Nanobody mutations against a Desulfovibrionaceae PAS domain-containing protein

The nanobody covers a mostly nonpolar surface of this PAS domain-containing protein, made of short helices, a connecting loop and the neighboring face of a beta sheet.

Target sequence: MEQTLVTPQILDAFHLMWDLHPGPVMLVRANREIVAVNTTGKELGIPAGAKCFSLAGRESVCKHCQANAALSEGKARRAGSYAESLGGFVDGYWTPLAGVPGLYLHYGNNISEYVRPELLVPTAD

Starting nanobody: EVQLVESGGGLVQPGGSLTLSCAASGSITRITIMAWYRQAPGKKRELVAGILGGGGASYMDSVKGRFTISRDNAKNSVYLQMNSLRAEDTAVYYCAAIRFIPDAYGLLKKYWGQGTLVTVSS

Backbone model:
């Protein structure tokens, strides 16, 4: 699949809406290239140009990644997972851009204080 | 836990150069970003530069072209080469190590060094 052209207008809209969000938010291509990072993510040192899975120390797409499903369906995907390094639970989102094929937002929210204790265990492979 | 030890700070003239070093030890598995932050008196701590294990680097705008971050994975060390130093670069520089969780990019654990002072002074 050819890479989607990321216009200045797309980048401006991303930053307008997400730079004040308190967690890191990434604009990501279908091939998992990070094309933009909000202010919070930049302050954490997340580099544009890297593959999203490299942030987790991986060399390939994460097993439970919902990006392909989100892009093919044209609808957001949501999945929770245990966050081992925090001992908590993160509610992750993959949200395609309306009318812009091959691009999605990826971010997660730490919701550990709201989940039942039985969910605070590692996710099966 | 992760322990980070910085070195290389000191007093330098404007236009001068310094190299900061940071060695990581302890439970360093899955540290994916190593970074330098700085904090000037009365200001918030801010990211200066960060680097992934594979070498992808990011920089704050005011240091681009002057500072270079590099990483030696065999030594679990990160370096900051600071050139063309300015008075505005005066700060305590902190090494940081950052661990992310797969598919959960809204979470992290940060580990901090104790800091090394850089003074750029006439």
């Amino acid at each position: 699949m050819e890479q989607t052209l990321v216009t200045p207008q797309i980048l401006d809209a991303f930053h307008l809406m997400w730079d004040l969000h308190p967690g890191p938010v990434m604009l990501v291509r279908a091939n998992r290239e990070i094309v933009a990072v909000n202010t919070t993510g930049k302050e954490l040192g997340i580099p544009a140009g890297a593959k999203c899975f490299s942030l987790a120390g991986r060399e390939s797409v994460c097993k439970h990644c919902q990006a392909n499903a989100a892009l093919s369906e044209g609808k957001a995907r949501r999945a929770g997972s245990y966050a081992e390094s925090l001992g908590g639970f993160v509610d992750g989102y993959w949200t395609p851009l309306a009318g812009v094929p091959g691009l999605y937002l990826h971010y997660g929210n730490n919701i550990s204080e709201y989940v039942r204790p039985e969910l605070l265990v590692p996710t099966a492979d | 836990e992760v322990q980070l030890v910085e070195s290389g700070g000191g007093l330098v003239q404007p236009g001068g150069s310094l190299t900061l070093s940071c060695a990581a030890s302890g439970s360093i598995t899955r540290i994916t970003i190593m970074a330098w932050y700085r904090q000037a008196p009365g200001k918030k701590r801010e990211l200066v530069a960060g680097i992934l294990g594979g070498g992808g680097a990011s920089y704050m705008d005011s240091v681009k072209g002057r500072f270079t971050i590099s990483r030696d994975n065999a030594k679990n060390s990160v370096y900051l080469q600071m050139n063309s130093l300015r008075a505005e670069d005066t700060a305590v520089y902190y090494c940081a190590a950052i661990r992310f969780i797969p598919d959960a990019y809204g979470l992290l654990k940060k580990y901090w060094g104790q800091g090394t002072l850089v003074t750029v002074s006439s």

Every structure and binding outcome here comes from computation, not measurement. Residues are numbered sequentially along each chain, without an antibody scheme. All mutations are in the binder, and each mutant is compared with the parent sequence, meaning the best design up to that point.

1. With I33Y and F100T, the binder is predicted to hold the target far less tightly. In the parent, CDR1 Ile33 touches target Ile46, while CDR3 Phe100 lies across target Leu44, Ile46 and Leu55. The mutant cannot be placed reliably. Tyrosine may crowd this hydrophobic patch, threonine may leave it uncovered, or both.

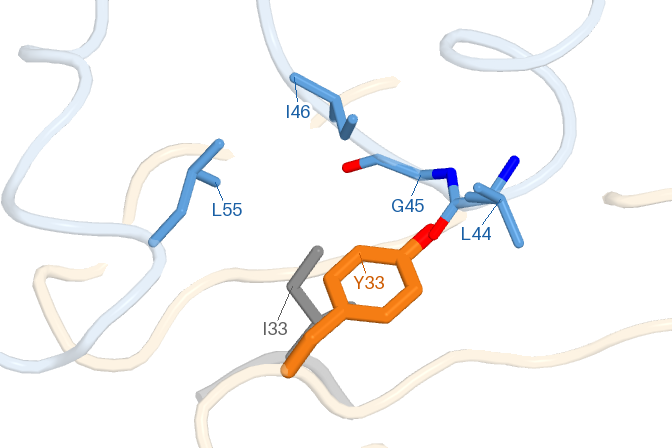
I33Y laid onto the parent's pose near target Leu44, Ile46 and Leu55, with the old side chain gray, the new one orange and target residues blue. These views use one predicted model apiece and draw its polar contacts as dashes; the text follows the consensus of the predictions, so the two can differ.

2. The predicted effect of G56F and D103I on target engagement is an improvement. In CDR2, Gly56 only grazes target Pro47, whereas phenylalanine covers the target loop from Pro47 to Ala50. In CDR3, Ile103 keeps aspartate's contact with target Trp94, trades target Cys62 for Ser81, and hydrogen bonds through its backbone to target His106. Either the added coverage or the removal of a charge beside an aromatic ring could help. Both mutations carry forward.

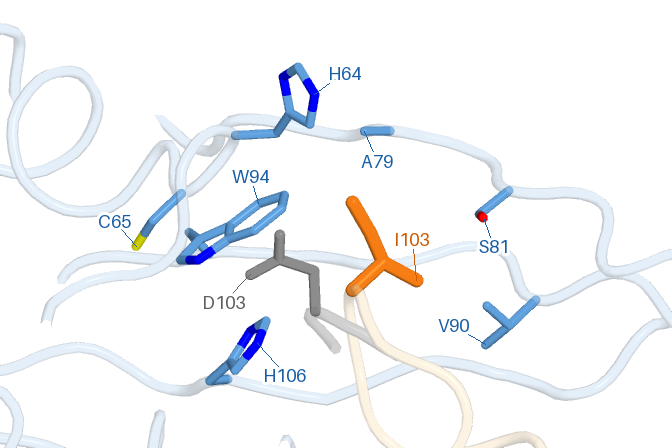
D103I near target Ser81, Trp94 and His106.

3. The S58T, I101G mutant probably binds better, as modelled. CDR2 Thr58 keeps serine's contact with target Pro47 and also rests against target Gly45. CDR3 Gly101 gives up most of isoleucine's packing against target Ala83 and Leu86, but binder Pro102 now reaches target Ser81 and Ala83. Glycine may let the loop settle closer, though threonine's extra methyl could also be responsible. This becomes the parent sequence.

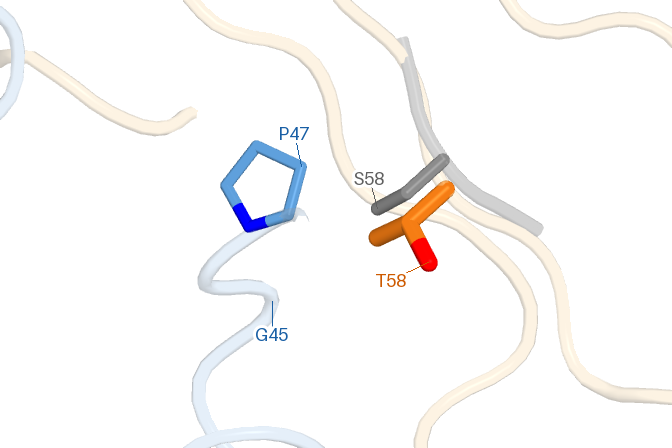
S58T beside target Gly45 and Pro47.

4. If we introduce L52I and L107T, we see looser predicted binding. CDR2 Ile52 still touches target Pro47, and CDR3 Thr107 retains target Leu86, Gly88 and Asn110 while adding Val90, so the direct contacts explain little. The cost may lie elsewhere, as binder Phe100 loses target Leu55 and binder Leu47 loses target Gly45. The parent stays.

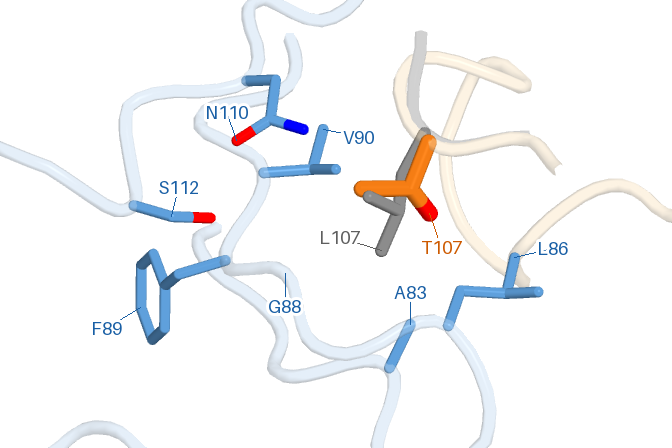
L107T among target Leu86, Gly88, Val90 and Asn110.

5. With R99E and L108A, both in CDR3, the binder is predicted to grip more tightly. Arg99 hydrogen bonds to the backbone of target Ser85, and Glu99 also bonds to that serine while staying against target Leu86. Ala108 only brushes target Leu44, where leucine packs. Meanwhile, binder Arg30 gains target Ser85, binder Leu52 gains target Ser54, and the backbone of binder Tyr59 bonds to target Lys42, suggesting a benefit spread across the interface. Both mutations join the parent sequence.

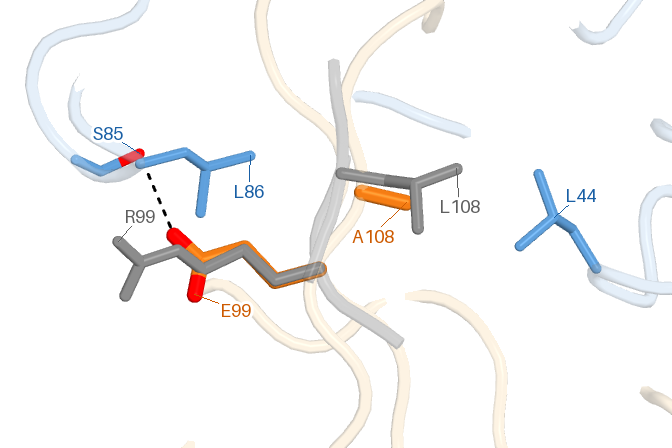
R99E and L108A with target Leu44, Ser85 and Leu86.

6. The computed effect of I98R and E99D on engagement is a large reduction. At the start of CDR3, Arg98 presses on target Leu44, which isoleucine only skims. Asp99, one carbon shorter than glutamate, loses target Ser85 and Leu86, and the binder shifts position. A bulky charge beside leucine and a shortened reach are both plausible causes. Neither mutation is kept.

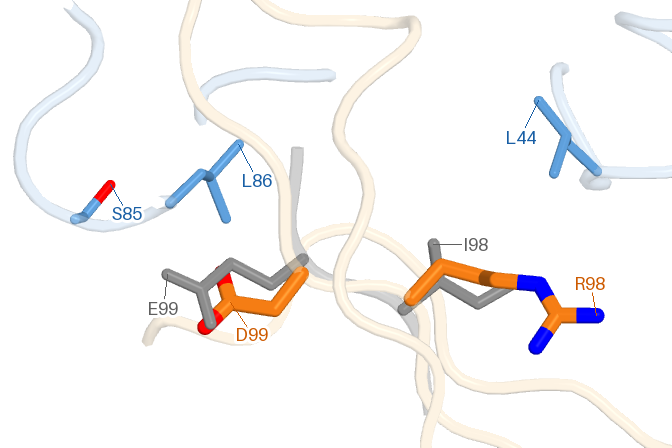
I98R and E99D near target Leu44, Ser85 and Leu86.

7. The G50K, K110V mutant is expected to bind far worse. CDR2 Gly50 and CDR3 Lys110 make only glancing contact with target Gly45 and Leu44, respectively, and the mutant has no dependable bound structure. Glycine may leave room for the target that lysine would fill, although the valine could contribute too. The parent stands.

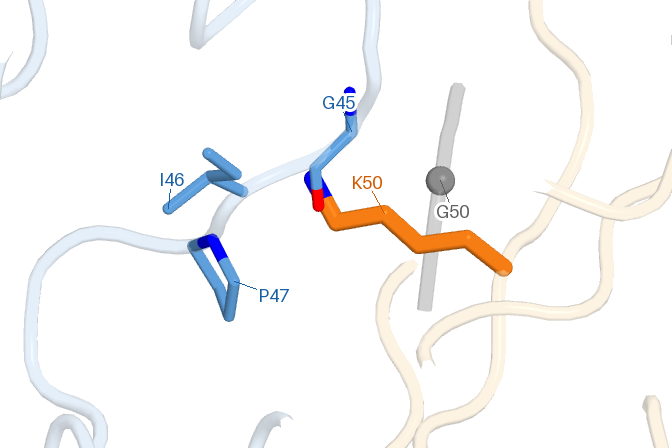
G50K near target Gly45, Ile46 and Pro47.

8. If we introduce L52S and Y105F, modelled binding weakens. Binder Leu52 lies against target Pro47, Ser54 and Leu55, a surface serine hardly reaches. CDR3 Phe105 still touches target Met26 and Leu55 and swaps target Ala56 for Ile46, but tyrosine's hydrogen bond to the backbone of target Cys52 disappears along with the hydroxyl. Either loss could matter, and the pair is dropped.

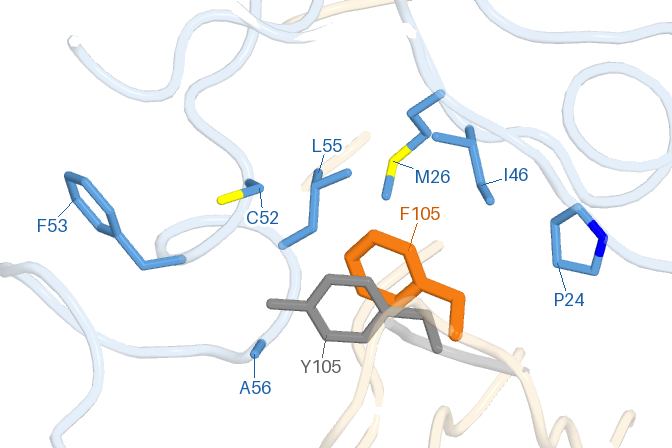
Y105F among target Met26, Ile46, Cys52 and Leu55.

9. With G101K and L107T, the binder is predicted to attach less tightly. Binder Lys101 gains a hydrogen bond to target Ser85 that glycine lacks, but binder Glu99 loses its own. Binder Thr107 keeps only faint contact where leucine covers target Leu86, Gly88, Val90 and Asn110. Both mutants containing L107T fall behind, which suggests, without isolating it, that this patch prefers the larger hydrophobe. The parent is unchanged.

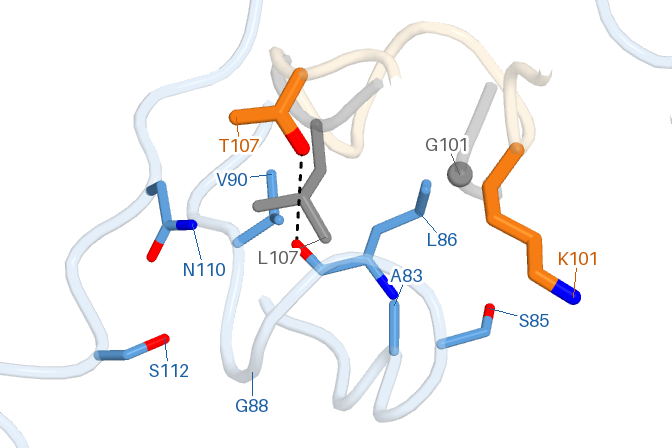
G101K and L107T with target Ser85, Leu86, Val90 and Asn110.

10. For I103H and K109V, predicted engagement is greatly reduced. Binder Ile103 sits against target Ser81 and Trp94, whereas histidine meets target His64. CDR3 Val109 loses lysine's contact with target Leu86 and just grazes target Leu44. The binder also shifts, and its Ile33 and Leu52 lose target Leu55 and Ser54, respectively. The polar ring may fit poorly, or the lysine may help seat the loop. Both mutations are discarded.

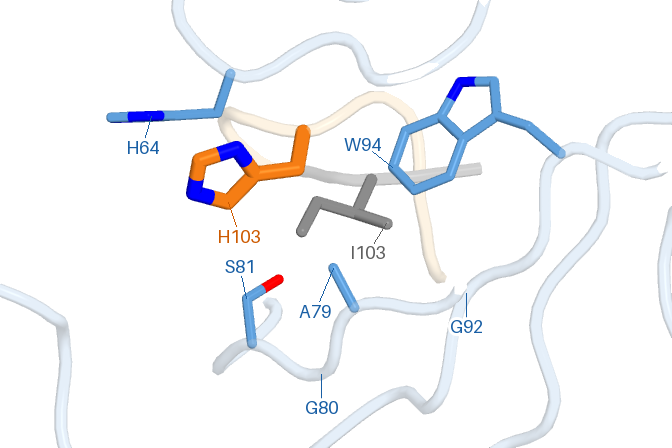
I103H near target His64, Ser81 and Trp94.

11. The L52N, I103G mutant probably binds about equally, by prediction. Binder Asn52 keeps target Pro47 and replaces leucine's packing against target Ser54 and Leu55 with a hydrogen bond to that serine. Binder Gly103 loses target Trp94 and only skims the sheet. The new bond may offset the lost packing, or that packing may be worth little. The parent remains.

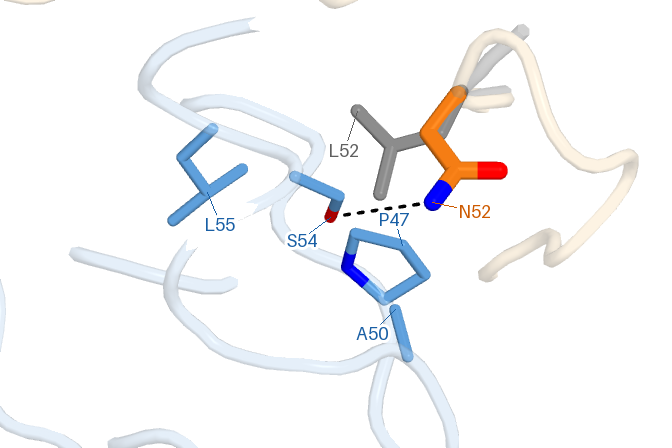
L52N beside target Pro47, Ser54 and Leu55.

12. If we introduce I103G and G106F, computed binding holds about steady. Binder Gly103 gives up target Ser81 and Trp94. CDR3 Phe106, however, spreads over target Pro24, Val90, His106, Tyr107 and Gly108, an area glycine scarcely reaches. The sheet seems to have room for a ring here, but the pair brings no net gain and is not retained.

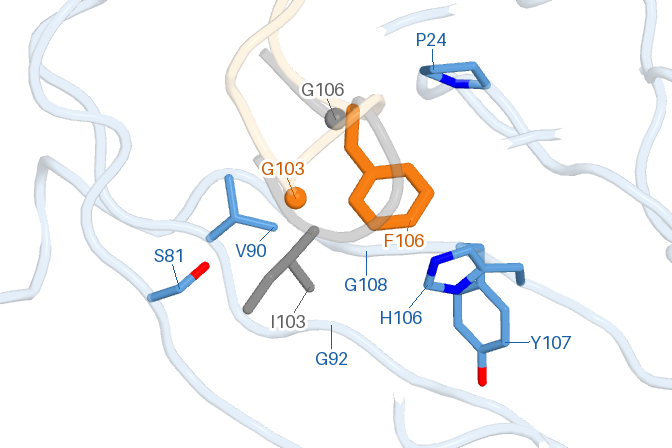
I103G and G106F with target Pro24, Ser81, Val90 and His106.

13. With G50R and Y105E, the binder is predicted to bind far less tightly. In the parent, binder Gly50 lies close to target Gly45, while binder Tyr105 nestles among target Met26, Cys52, Leu55 and Ala56. No trustworthy complex emerges for the mutant. Arginine may crowd the interface, as proposed for lysine at position 50, and glutamate would put a charge in a largely nonpolar pocket. Neither carries forward.

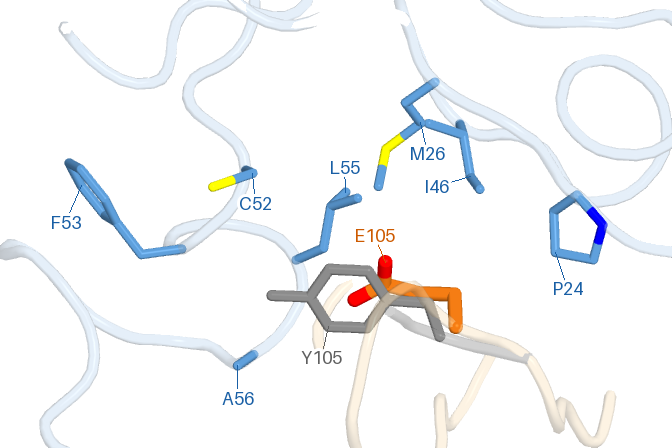
Y105E near target Met26, Cys52, Leu55 and Ala56.

14. The modelled effect of Y59G and F100L is reduced engagement. CDR2 Gly59 loses tyrosine's backbone hydrogen bond to target Lys42, and the salt bridge from binder Asp61 to that lysine goes too. Binder Leu100 only brushes target Leu44 and Leu55 and loses target Ile46. Glycine may loosen the backbone, and leucine may be too small to replace the ring. The parent is retained.

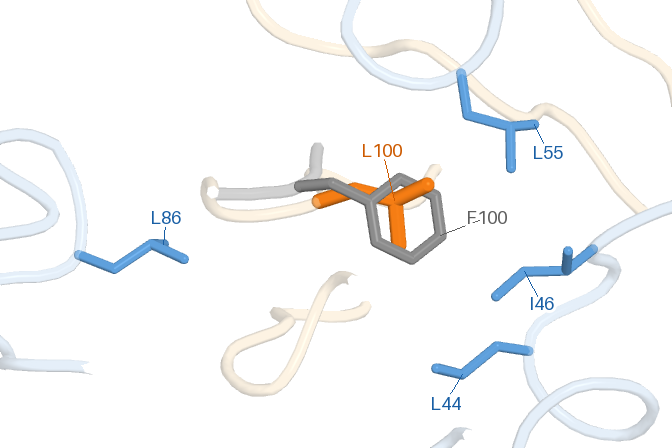
F100L among target Leu44, Ile46, Leu55 and Leu86.

15. The E99R, I103G mutant is expected to bind about as well as the parent. Like glutamate, binder Arg99 hydrogen bonds to target Ser85 and rests on target Leu86, while binder Gly103 again loses target Trp94. Unless the effects cancel, neither the sign of the charge at 99 nor the isoleucine at 103 seems critical, which cautions against crediting mutant 5 to R99E alone. The parent stays.

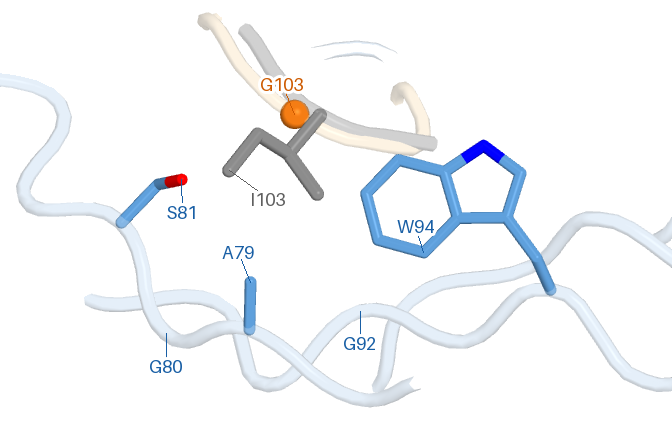
I103G near target Ser81, Gly92 and Trp94.

The best design overall is mutant 5, which carries G56F, S58T, R99E, I101G, D103I and L108A. It is predicted to bind far better than the start, with a confidently modelled interface.

Final sequence: EVQLVESGGGLVQPGGSLTLSCAASGSITRITIMAWYRQAPGKKRELVAGILGGGFATYMDSVKGRFTISRDNAKNSVYLQMNSLRAEDTAVYYCAAIEFGPIAYGLAKKYWGQGTLVTVSS

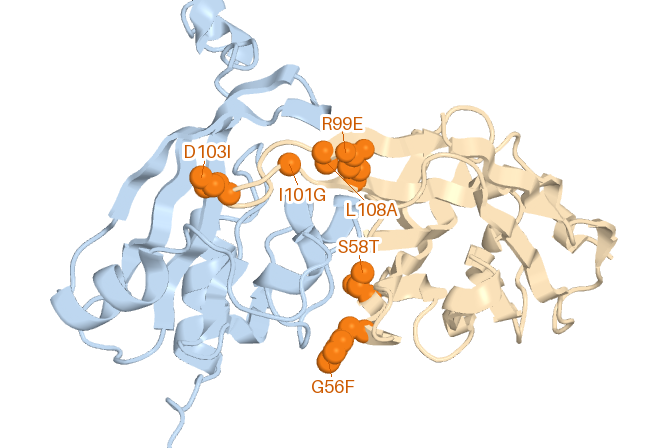
The final complex, with the target pale blue, the binder pale orange and side chains that differ from the start as orange spheres.

The predictions favor a binder whose CDR3 covers the target's nonpolar patches: Phe100 on target Leu44, Ile46 and Leu55, Tyr105 beside target Met26 and bonded to the target Cys52 backbone, and Leu107 on target Leu86 and Val90. In CDR2, they favor Phe56 and Thr58 around target Pro47, with Tyr59 and framework Asp61 holding target Lys42. Because mutations come in pairs, each individual preference is an inference.

Elsewhere in the binder, the best design has small residues at 101 and 108. Position 99 accepts a long polar side chain of either charge that reaches target Ser85, position 52 accepts leucine or a hydrogen-bonding asparagine, and position 103 accepts isoleucine or glycine. The predictions disfavor mutants with long charged side chains at binder positions 50 or 98, tyrosine at 33, histidine at 103, or smaller replacements for Phe100, Tyr105 and Leu107.